# Reading a Nanobody Interface on a DUF7674 Domain

Picture a tryptophan on the surface of a helical protein, with acidic residues close by. It offers a flat aromatic face next to negative charge, and a binder that settles here has to deal with both. The protein is the DUF7674 domain-containing protein from Leucobacter viscericola, and the binder is a nanobody, a single antibody domain. Every structure and every verdict on binding below was computed; nobody has measured these molecules at the bench.

The target sequence: MRLPDDNDFIAPEDDAFIPPEDNEFCIALVKAVPALAPLMKKHLEMEEGELLSYMFLSEVARWAEENALTNTEDVRLVIDALNEGLETGEGDVPNLIAVGFGESPGLKGAVIPLLTGELREWYDYDSGITSTPPRLRSQ

The starting nanobody: EVQLVESGGGLVQAGGSLRLFCAASGFDLSAYITAWLRQAPGKRREWVALIGKRGIISYADSVKDRFTISRDNAKNTVSLQMNSLKPEDTAIYFCARFTAEGTLLWGQGTQVTVSS

Folding the sequences together gives this model.
């Protein structure tokens, strides 16, 4: 068994099929939370080197659900990074987070109490607890 | 059962337009993230456009301003309007839905061929 580290991260191939800021955000997320490196590696293996950022963030949501009780600190780091991206992300990044992570069917139960900030507001809107969406950052 | 069926593909001259349709049965499209992807011979599968449950839309840079994704909840369909088509747009186009397992539920695909 190999422990994840920075040297296990393999950057996606240079493809122009998704907004570049989305790829950059996903790469930065994995660097900030090394526990995600095996997930990125598996994603790239399945997608022949391409980072499908919306799908990857949906996989991160499933990962967060599965790790919410056993690896809570790492999940909190992910939640913090996602909220930073919603607040300060350029271009498509807020849409990427709101849709890829926030609308993921992987958000089921254990991760819900860990959601804070704007991510929690998106969850509440998606679940029908609130009727007004958080502010979208278009374009 | 649960299905996605694409239609509307065909042969078109460069600069022309085509509209693809994706009909869902067995579930409501509005409850899922839905996407169009395409694959050309010898190339990797690529994202084209996607629409979230709330209607948030994202496009690949290569199709931005030429393609428009839309959803008709009453007909349970997603469509892709493709304008200013180029030979590089030649591919099989697939409609797909996100699943809880982190994978995609795929349709069978529809061929789009753009001649120069």
């Amino acid at each position: 068994m190999r422990l994840p580290d920075d040297n296990d991260f393999i950057a996606p191939e240079d493809d122009a099929f998704i907004p570049p800021e989305d790829n950059e955000f996903c790469i930065a997320l994995v660097k900030a939370v090394p526990a995600l490196a095996p997930l990125m590696k598996k994603h790239l293996e399945m997608e022949e080197g391409e980072l499908l950022s919306y799908m990857f963030l949906s996989e991160v949501a499933r990962w967060a659900e599965e790790n919410a009780l056993t690896n809570t600190e790492d999940v909190r780091l992910v939640i913090d990074a996602l909220n930073e991206g919603l607040e300060t992300g350029e271009g498509d990044v807020p849409n990427l987070i709101a849709v890829g992570f926030g609308e993921s069917p992987g958000l089921k139960g254990a991760v819900i109490p860990l959601l804070t900030g704007e991510l929690r507001e998106w969850y509440d809107y998606d679940s029908g607890i609130t009727s007004t969406p958080p502010r979208l950052r278009s374009q | 059962e649960v299905q996605l069926v694409e239609s509307g593909g065909g042969l078109v001259q460069a600069g022309g337009s085509l509209r693809l349709f994706c009909a869902a049965s067995g579930f409501d499209l509005s409850a899922y993230i839905t996407a169009w992807l395409r694959q050309a011979p010898g190339k990797r599968r690529e994202w084209v456009a996607l629409i979230g449950k709330r209607g948030i839309i994202s496009y690949a840079d290569s199709v931005k301003d030429r393609f428009t994704i839309s959803r008709d909840n009453a007909k349970n369909t997603v469509s892709l309007q493709m304008n200013s088509l180029k030979p590089e747009d030649t591919a099989i186009y697939f409609c797909a839905r996100f699943t809880a397992e982190g994978t995609l539920l795929w349709g069978q695909g529809t061929q789009v061929t753009v001649s120069s």

Residues are numbered sequentially along each chain, not by an antibody scheme. The tryptophan is target Trp122, with target Glu103 and Asp126 as its acidic neighbors. In the starting model, binder Arg54, in CDR2, lay against Trp122 and formed salt bridges with both acids. Nearby, binder Ile56 met target Asn95 and Val99. Across the site, binder Phe98, in CDR3, sat on target Tyr54, Met55 and Ser58. This starting nanobody was the first current lead.

## E101Y

We began in CDR3. Binder Glu101 lay against target Arg62 and made a backbone hydrogen bond to it. The substitution put a large aromatic ring in place of a short acid.

The mutant was predicted to be severely damaging, so the current lead stayed as it was. The model gave no dependable placement for Tyr101, so its new contacts can't be read. A plausible reason is the loss of a negative charge that suited the positive Arg62.

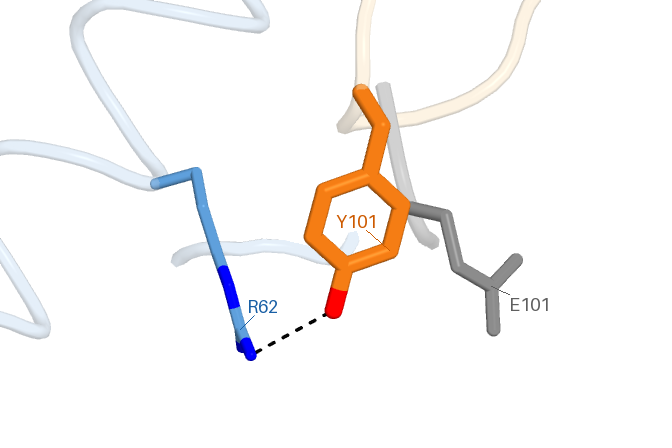
Close-up of E101Y near target Arg62, with the old side chain in gray, the new one in orange and the target residue in blue. Here and below, any dashes link polar atoms that lie close in one sampled model; the description keeps to bonds found in a majority of the models.

## R54Y

Now to the arginine beside the tryptophan. Binder Arg54 touched target Glu103, Trp122 and Tyr125, and its charge was paired with Glu103 and Asp126. What would a tyrosine do there?

It was predicted to be tolerated, with binding about level with the current lead, and it was not carried forward. Tyr54 kept contact with Trp122 and Tyr125 and formed a hydrogen bond with Asp126, while neighboring binder Lys53 picked up a salt bridge to that same aspartate. Probably the aromatic ring and its hydroxyl made up for much of what the arginine's charge had supplied.

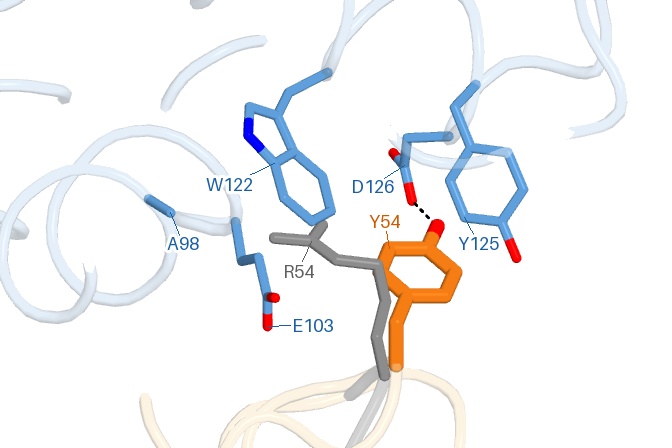
Close-up of R54Y with target Ala98, Glu103, Trp122, Tyr125 and Asp126.

## R54L, S58K and T103M

This mutant combined three substitutions in the same lead. Arg54 had the contacts just described. Binder Ser58, also in CDR2, touched target Tyr54 and hydrogen-bonded to Asp92. Binder Thr103, in CDR3, came only marginally near Met55.

Together they were predicted to diminish binding sharply, and none was kept. No reliable pose emerged for the new side chains. Leucine can't pair with the acids around Trp122, which may account for part of the loss, but the three changes can't be separated.

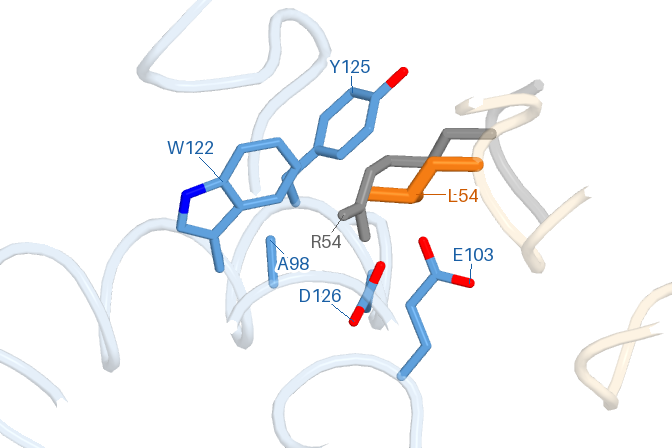
Close-up of R54L with target Ala98, Glu103, Trp122, Tyr125 and Asp126.

## A100Y

Binder Ala100, in CDR3, was a small side chain resting against target Pro105. The substitution replaced its methyl group with a full phenol ring.

The mutant was predicted to diminish binding, and alanine remained in the current lead. The placement of Tyr100 was too uncertain to interpret. The bulky, rigid ring may simply have been hard to accommodate.

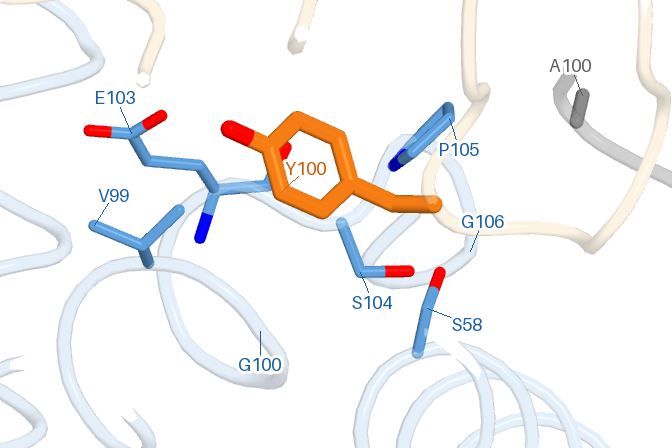
Close-up of A100Y, laid onto the earlier design's pose, with target residues including Ser58, Val99, Glu103 and Pro105.

## T99E

One residue earlier in CDR3, binder Thr99 had only a glancing contact with target Pro105. Glutamate is longer and brings a negative charge.

This substitution was predicted to be advantageous, and Glu99 entered the current lead. Yet the contacts hardly moved: Glu99 came marginally near Ser58 as well as Pro105, with no salt bridge or hydrogen bond. The interface as modeled doesn't explain the gain.

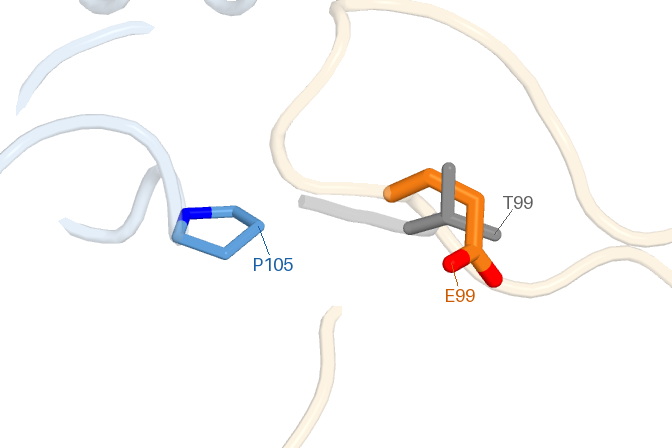
Close-up of T99E beside target Pro105.

## I33V, T34I and S58H

Three substitutions went into the Glu99 lead. Binder Ile33, in CDR1, lay against target Val99 and Glu103. Its neighbor Thr34 had no steady contact with the target. Ser58 touched Tyr54 and hydrogen-bonded to both Tyr54 and Asp92.

The group was predicted to boost binding, so Val33, Ile34 and His58 all joined the current lead. Val33 kept Val99 but lost Glu103, and Ile34 still had no steady contact. His58 kept Tyr54 and the hydrogen bond to Asp92, reached Phe17 and Pro19, and hydrogen-bonded to the backbone of Phe17. Around them, binder Leu50 gained contact with Phe17, binder Glu46 lost it, and binder Arg44 formed a salt bridge with Glu48. The larger, polar and aromatic histidine is a likely contributor, though this mutant alone can't prove it.

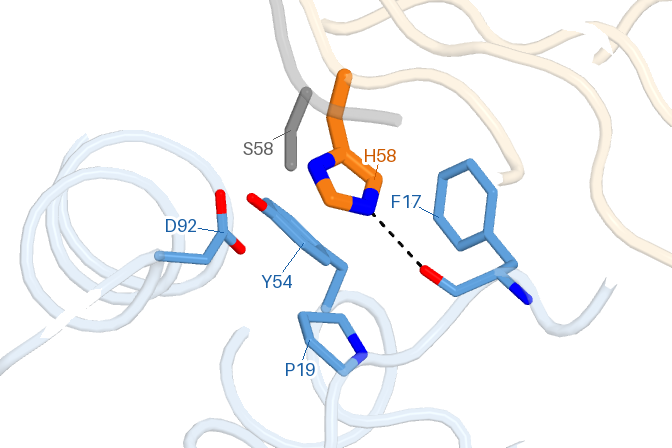
Close-up of S58H with target Phe17, Pro19, Tyr54 and Asp92.

## L50I, K53M and I56L

All three of these substitutions fell in CDR2. Binder Leu50 sat against target Phe17 and Tyr54. Lys53 lay against Glu103 and made a backbone hydrogen bond to it. Ile56 covered Asn95 and Val99.

As a set they were predicted to be damaging, and the current lead kept its original residues. Ile50 and Leu56 held the same partners as before. Met53 kept the backbone hydrogen bond and added contact with Asp126. One possible reason is that methionine lacks the positive charge that lysine placed near these acids.

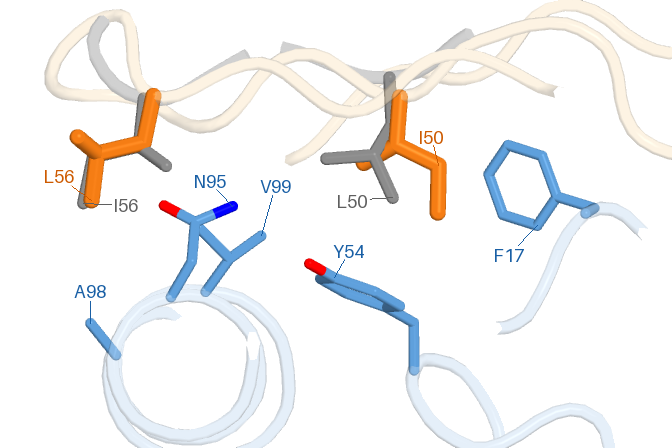
Close-up of I56L and L50I with target Phe17, Tyr54, Asn95, Ala98 and Val99.

## L50F, K53L and G102L

The next mutant changed Leu50 and Lys53 again, this time to phenylalanine and leucine, and added a third substitution at binder Gly102. That CDR3 glycine ran close to target Met55, Ser58 and Glu59 without firm contact.

Binding was predicted to diminish sharply, and nothing was carried forward. The model could not place the new side chains with confidence. Added bulk at 50 and 102 may have been poorly accommodated, but the trio hides which change mattered most.

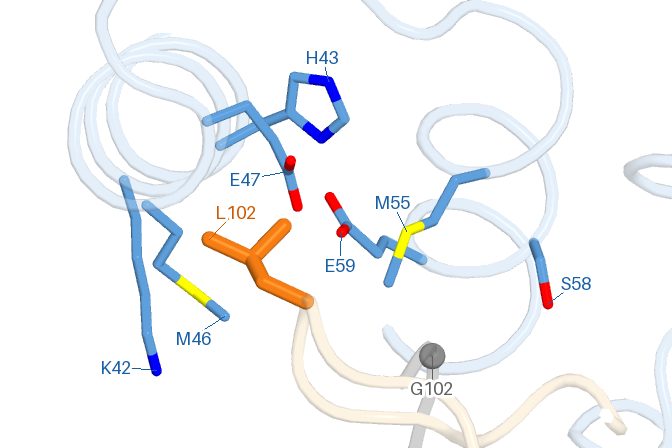
Close-up of G102L, laid onto the earlier design's pose, with target residues including Met55, Ser58 and Glu59.

## K53S, R54H and Y59F

Here both basic residues facing the acids changed at once. Lys53 had its contact and backbone hydrogen bond with Glu103, and Arg54 had its salt bridges to Glu103 and Asp126 and its place against Trp122. Binder Tyr59 only skimmed Phe17, and phenylalanine removed its hydroxyl.

The mutant was predicted to be severely damaging, and the current lead stood. No trustworthy new contacts were available. Serine and histidine are both shorter than the residues they replaced, and serine is uncharged, so weaker pairing with the acids is a reasonable suspicion.

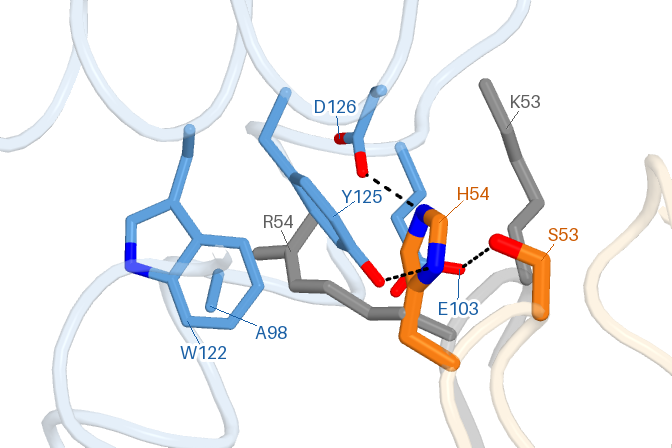
Close-up of R54H and K53S with target Ala98, Glu103, Trp122, Tyr125 and Asp126.

## H58S

This mutant put serine back at position 58 and left the rest of the current lead alone. His58 had been touching Phe17, Pro19 and Tyr54, with hydrogen bonds to Asp92 and the Phe17 backbone.

The reversal was predicted to diminish binding, so His58 stayed. Ser58 again hydrogen-bonded to Tyr54 and Asp92, but Phe17 and Pro19 were out of its reach. Leu50 and binder Trp47 also lost contact with Phe17. The smaller side chain probably covers too little of this patch, and here the histidine's contribution was tested by itself.

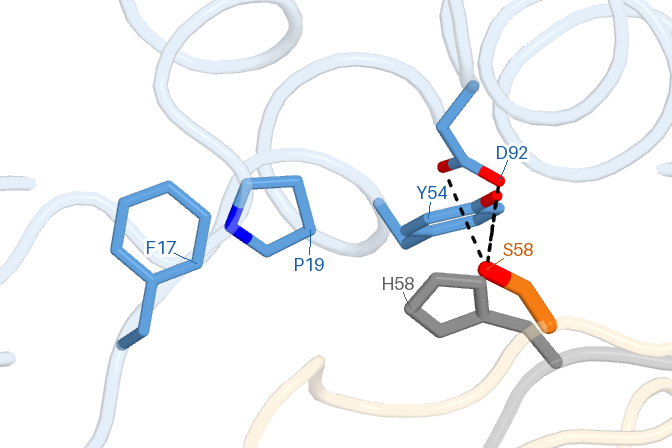
Close-up of H58S with target Phe17, Pro19, Tyr54 and Asp92.

## G52S, R54G and E101Q

Binder Gly52, in CDR2, passed close to target Val99 and Glu103. Arg54 held its acidic partners and Trp122, and Glu101 lay against Arg62. The three substitutions added a small side chain, removed a large one and neutralized an acid.

Together they were predicted to be severely damaging, and all were dropped. The pose was not dependable enough to show replacement contacts. Glycine has no side chain with which to pair with Glu103 and Asp126, a likely part of the problem.

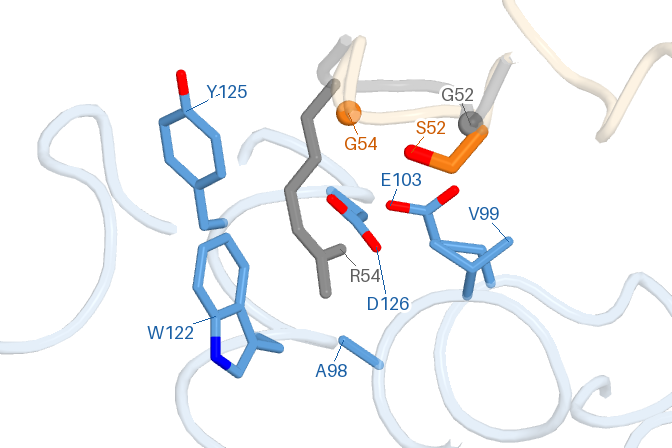
Close-up of R54G and G52S, laid onto the earlier design's pose, with target residues including Val99, Glu103, Trp122 and Asp126.

## E99Q, E101D and G102A

Three CDR3 positions changed here. Glu99 was marginally near Ser58 and Pro105, Glu101 lay against Arg62, and Gly102 ran close to Met55, Ser58 and Glu59.

The mutant was predicted to diminish binding sharply, and the current lead was unchanged. Gln99 had the same faint contacts as Glu99. Asp101 made a backbone hydrogen bond to Arg62, and Ala102 touched Glu59. Elsewhere, His58 lost its hydrogen bond to the Phe17 backbone, Leu50 lost Phe17, and Arg44 lost its salt bridge to Glu48. Losing the negative charge at 99 may have hurt, though the group doesn't isolate it.

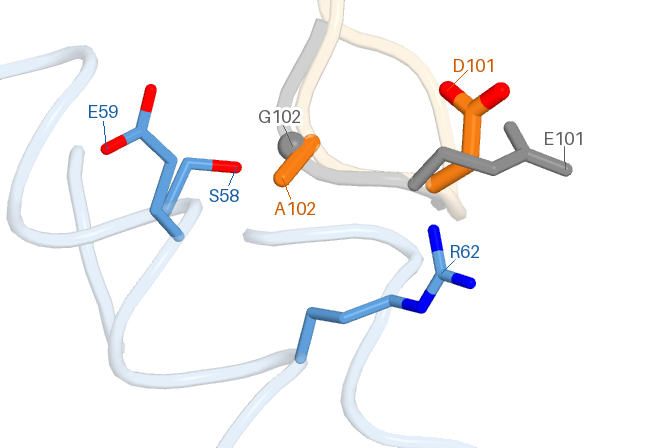
Close-up of G102A and E101D with target Ser58, Glu59 and Arg62.

## R54E

A single substitution now reversed the charge beside the tryptophan. Arg54 touched Glu103, Trp122 and Asp126, with salt bridges to both acids.

Glutamate was predicted to be severely damaging, and arginine stayed. Glu54 rested against Tyr125, with its negative charge close to that of Asp126. Lys53 gained a salt bridge to Asp126, evidently not enough to compensate. Repulsion between like charges is the probable reason.

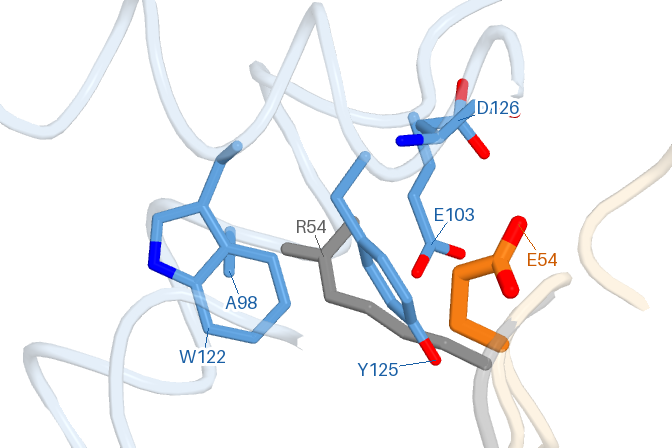
Close-up of R54E with target Ala98, Glu103, Trp122, Tyr125 and Asp126.

## A100K, G102Y and L104M

Ala100 rested on Pro105, Gly102 ran near Met55, Ser58 and Glu59, and binder Leu104 sat against Met55. This mutant brought in a long basic chain, a large ring and a more flexible hydrophobic residue.

The combination was predicted to be severely damaging, and the current lead was retained. The new side chains had no well-defined positions. A tyrosine in place of glycine may have been too bulky for this close approach, but the other two changes could also have contributed.

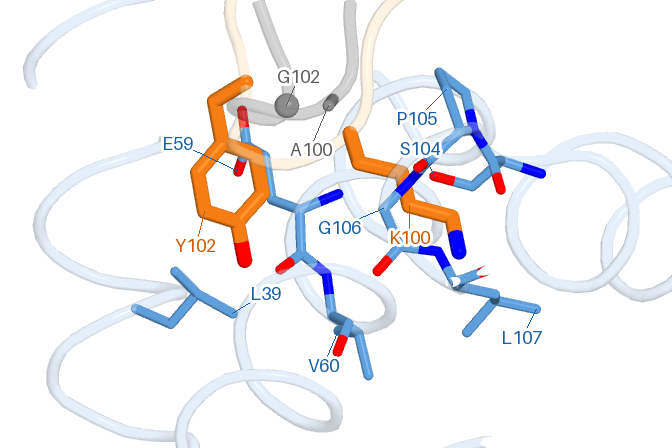
Close-up of G102Y and A100K, laid onto the earlier design's pose, with target residues including Glu59, Pro105 and Lys108.

## R54G, F98W and L104V

Arg54 was again replaced by glycine, now alongside two hydrophobic swaps. Phe98 covered Tyr54, Met55 and Ser58, and Leu104 sat against Met55.

This set was predicted to diminish binding sharply, and none of it was adopted. The model offered no firm new contacts. Loss of the arginine's charge is again a fair suspect, while the effects of Trp98 and Val104 remain unresolved.

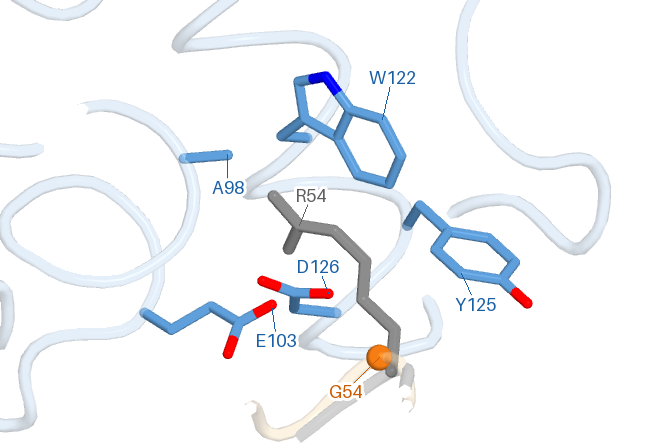
Close-up of R54G, laid onto the earlier design's pose, with target Ala98, Glu103, Trp122, Tyr125 and Asp126.

## V33Y, I56E and F98V

These substitutions struck three hydrophobic contacts. Val33 lay against Val99, Ile56 against Asn95 and Val99, and Phe98 against Tyr54, Met55 and Ser58.

The mutant was predicted to be severely damaging, and the current lead held. Its side chains could not be placed reliably. A charged glutamate is a poor match for the hydrophobic Val99, a likely but unisolated cause.

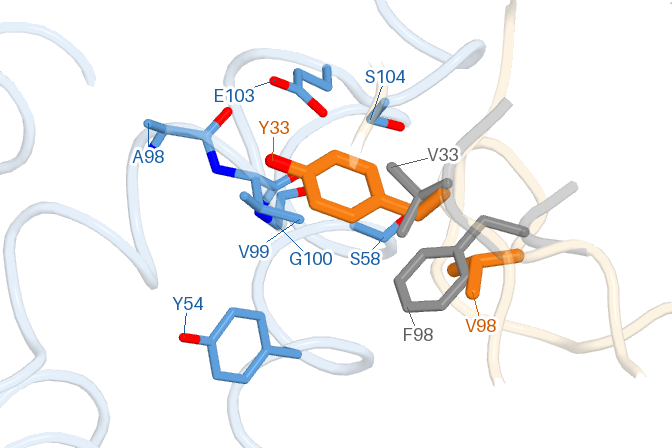
Close-up of F98V and V33Y, laid onto the earlier design's pose, with target residues including Tyr54, Ser58, Val99 and Glu103.

## A100E, E101D and G102A

This mutant returned to CDR3 with three adjacent substitutions. Ala100 rested on Pro105, Glu101 lay against Arg62, and Gly102 ran near Met55, Ser58 and Glu59.

The trio was predicted to be advantageous, and Glu100, Asp101 and Ala102 joined the current lead. Glu100 kept Pro105 and formed a salt bridge with target Lys108. Asp101 had only a faint contact with Arg62, Ala102 touched Ser58 and Glu59, and Phe98 gave up Tyr54. The new pairing of opposite charges is the likeliest source of the gain, though Glu100 was never tested alone.

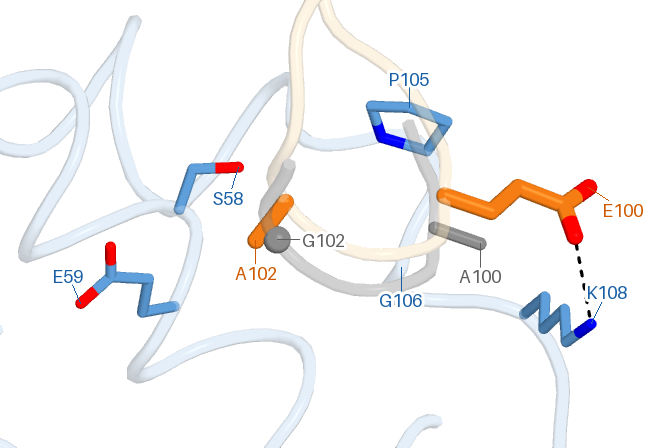
Close-up of A100E and G102A with target Ser58, Glu59, Pro105, Gly106 and Lys108.

## The finished design

That mutant was the overall best, and its binding was predicted to be far better than the starting nanobody's. It carried Val33, Ile34, His58, Glu99, Glu100, Asp101 and Ala102.

The final nanobody: EVQLVESGGGLVQAGGSLRLFCAASGFDLSAYVIAWLRQAPGKRREWVALIGKRGIIHYADSVKDRFTISRDNAKNTVSLQMNSLKPEDTAIYFCARFEEDATLLWGQGTQVTVSS

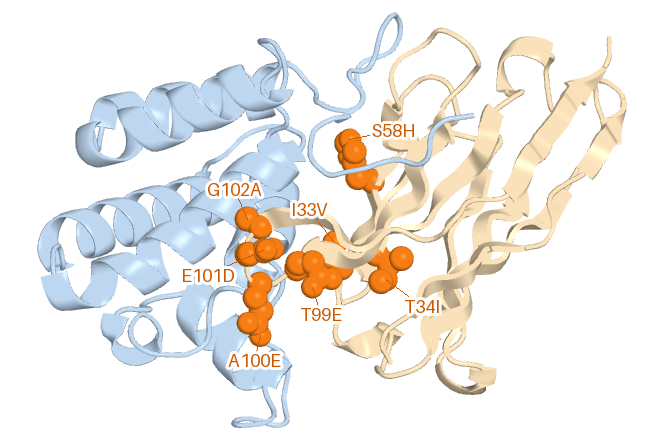
The whole final complex, with the target in pale blue, the binder in pale orange and the side chains that differ from the start shown as orange spheres.

## What this target wants from a binder

The predictions favored a basic residue at binder position 54, facing Glu103, Trp122 and Asp126. Tyrosine was an acceptable alternative in the starting design, but an acid should be avoided. Lysine at 53 is also worth keeping: every mutant that replaced it did worse, though always in company.

Position 58 favored histidine, which can cover Phe17, Pro19 and Tyr54 while hydrogen-bonding to Asp92. Serine was predicted to be weaker in a direct comparison.

In CDR3, glutamate at 99 was favored over threonine, for reasons the contacts leave open. Glutamate at 100 probably suits Lys108, whereas tyrosine there was damaging by itself. At 101, tyrosine was strongly damaging, and aspartate appeared in both a losing and a winning group. At 102, alanine was acceptable in the best design, while leucine and tyrosine appeared only in groups that fared far worse, so small is the cautious choice.

Finally, the hydrophobic residues at 33, 50, 56, 98 and 104 line up with Phe17, Tyr54, Met55 and Val99. The predictions favor keeping them hydrophobic and avoiding charge at 56, but none was varied alone, so their individual weights remain uncertain.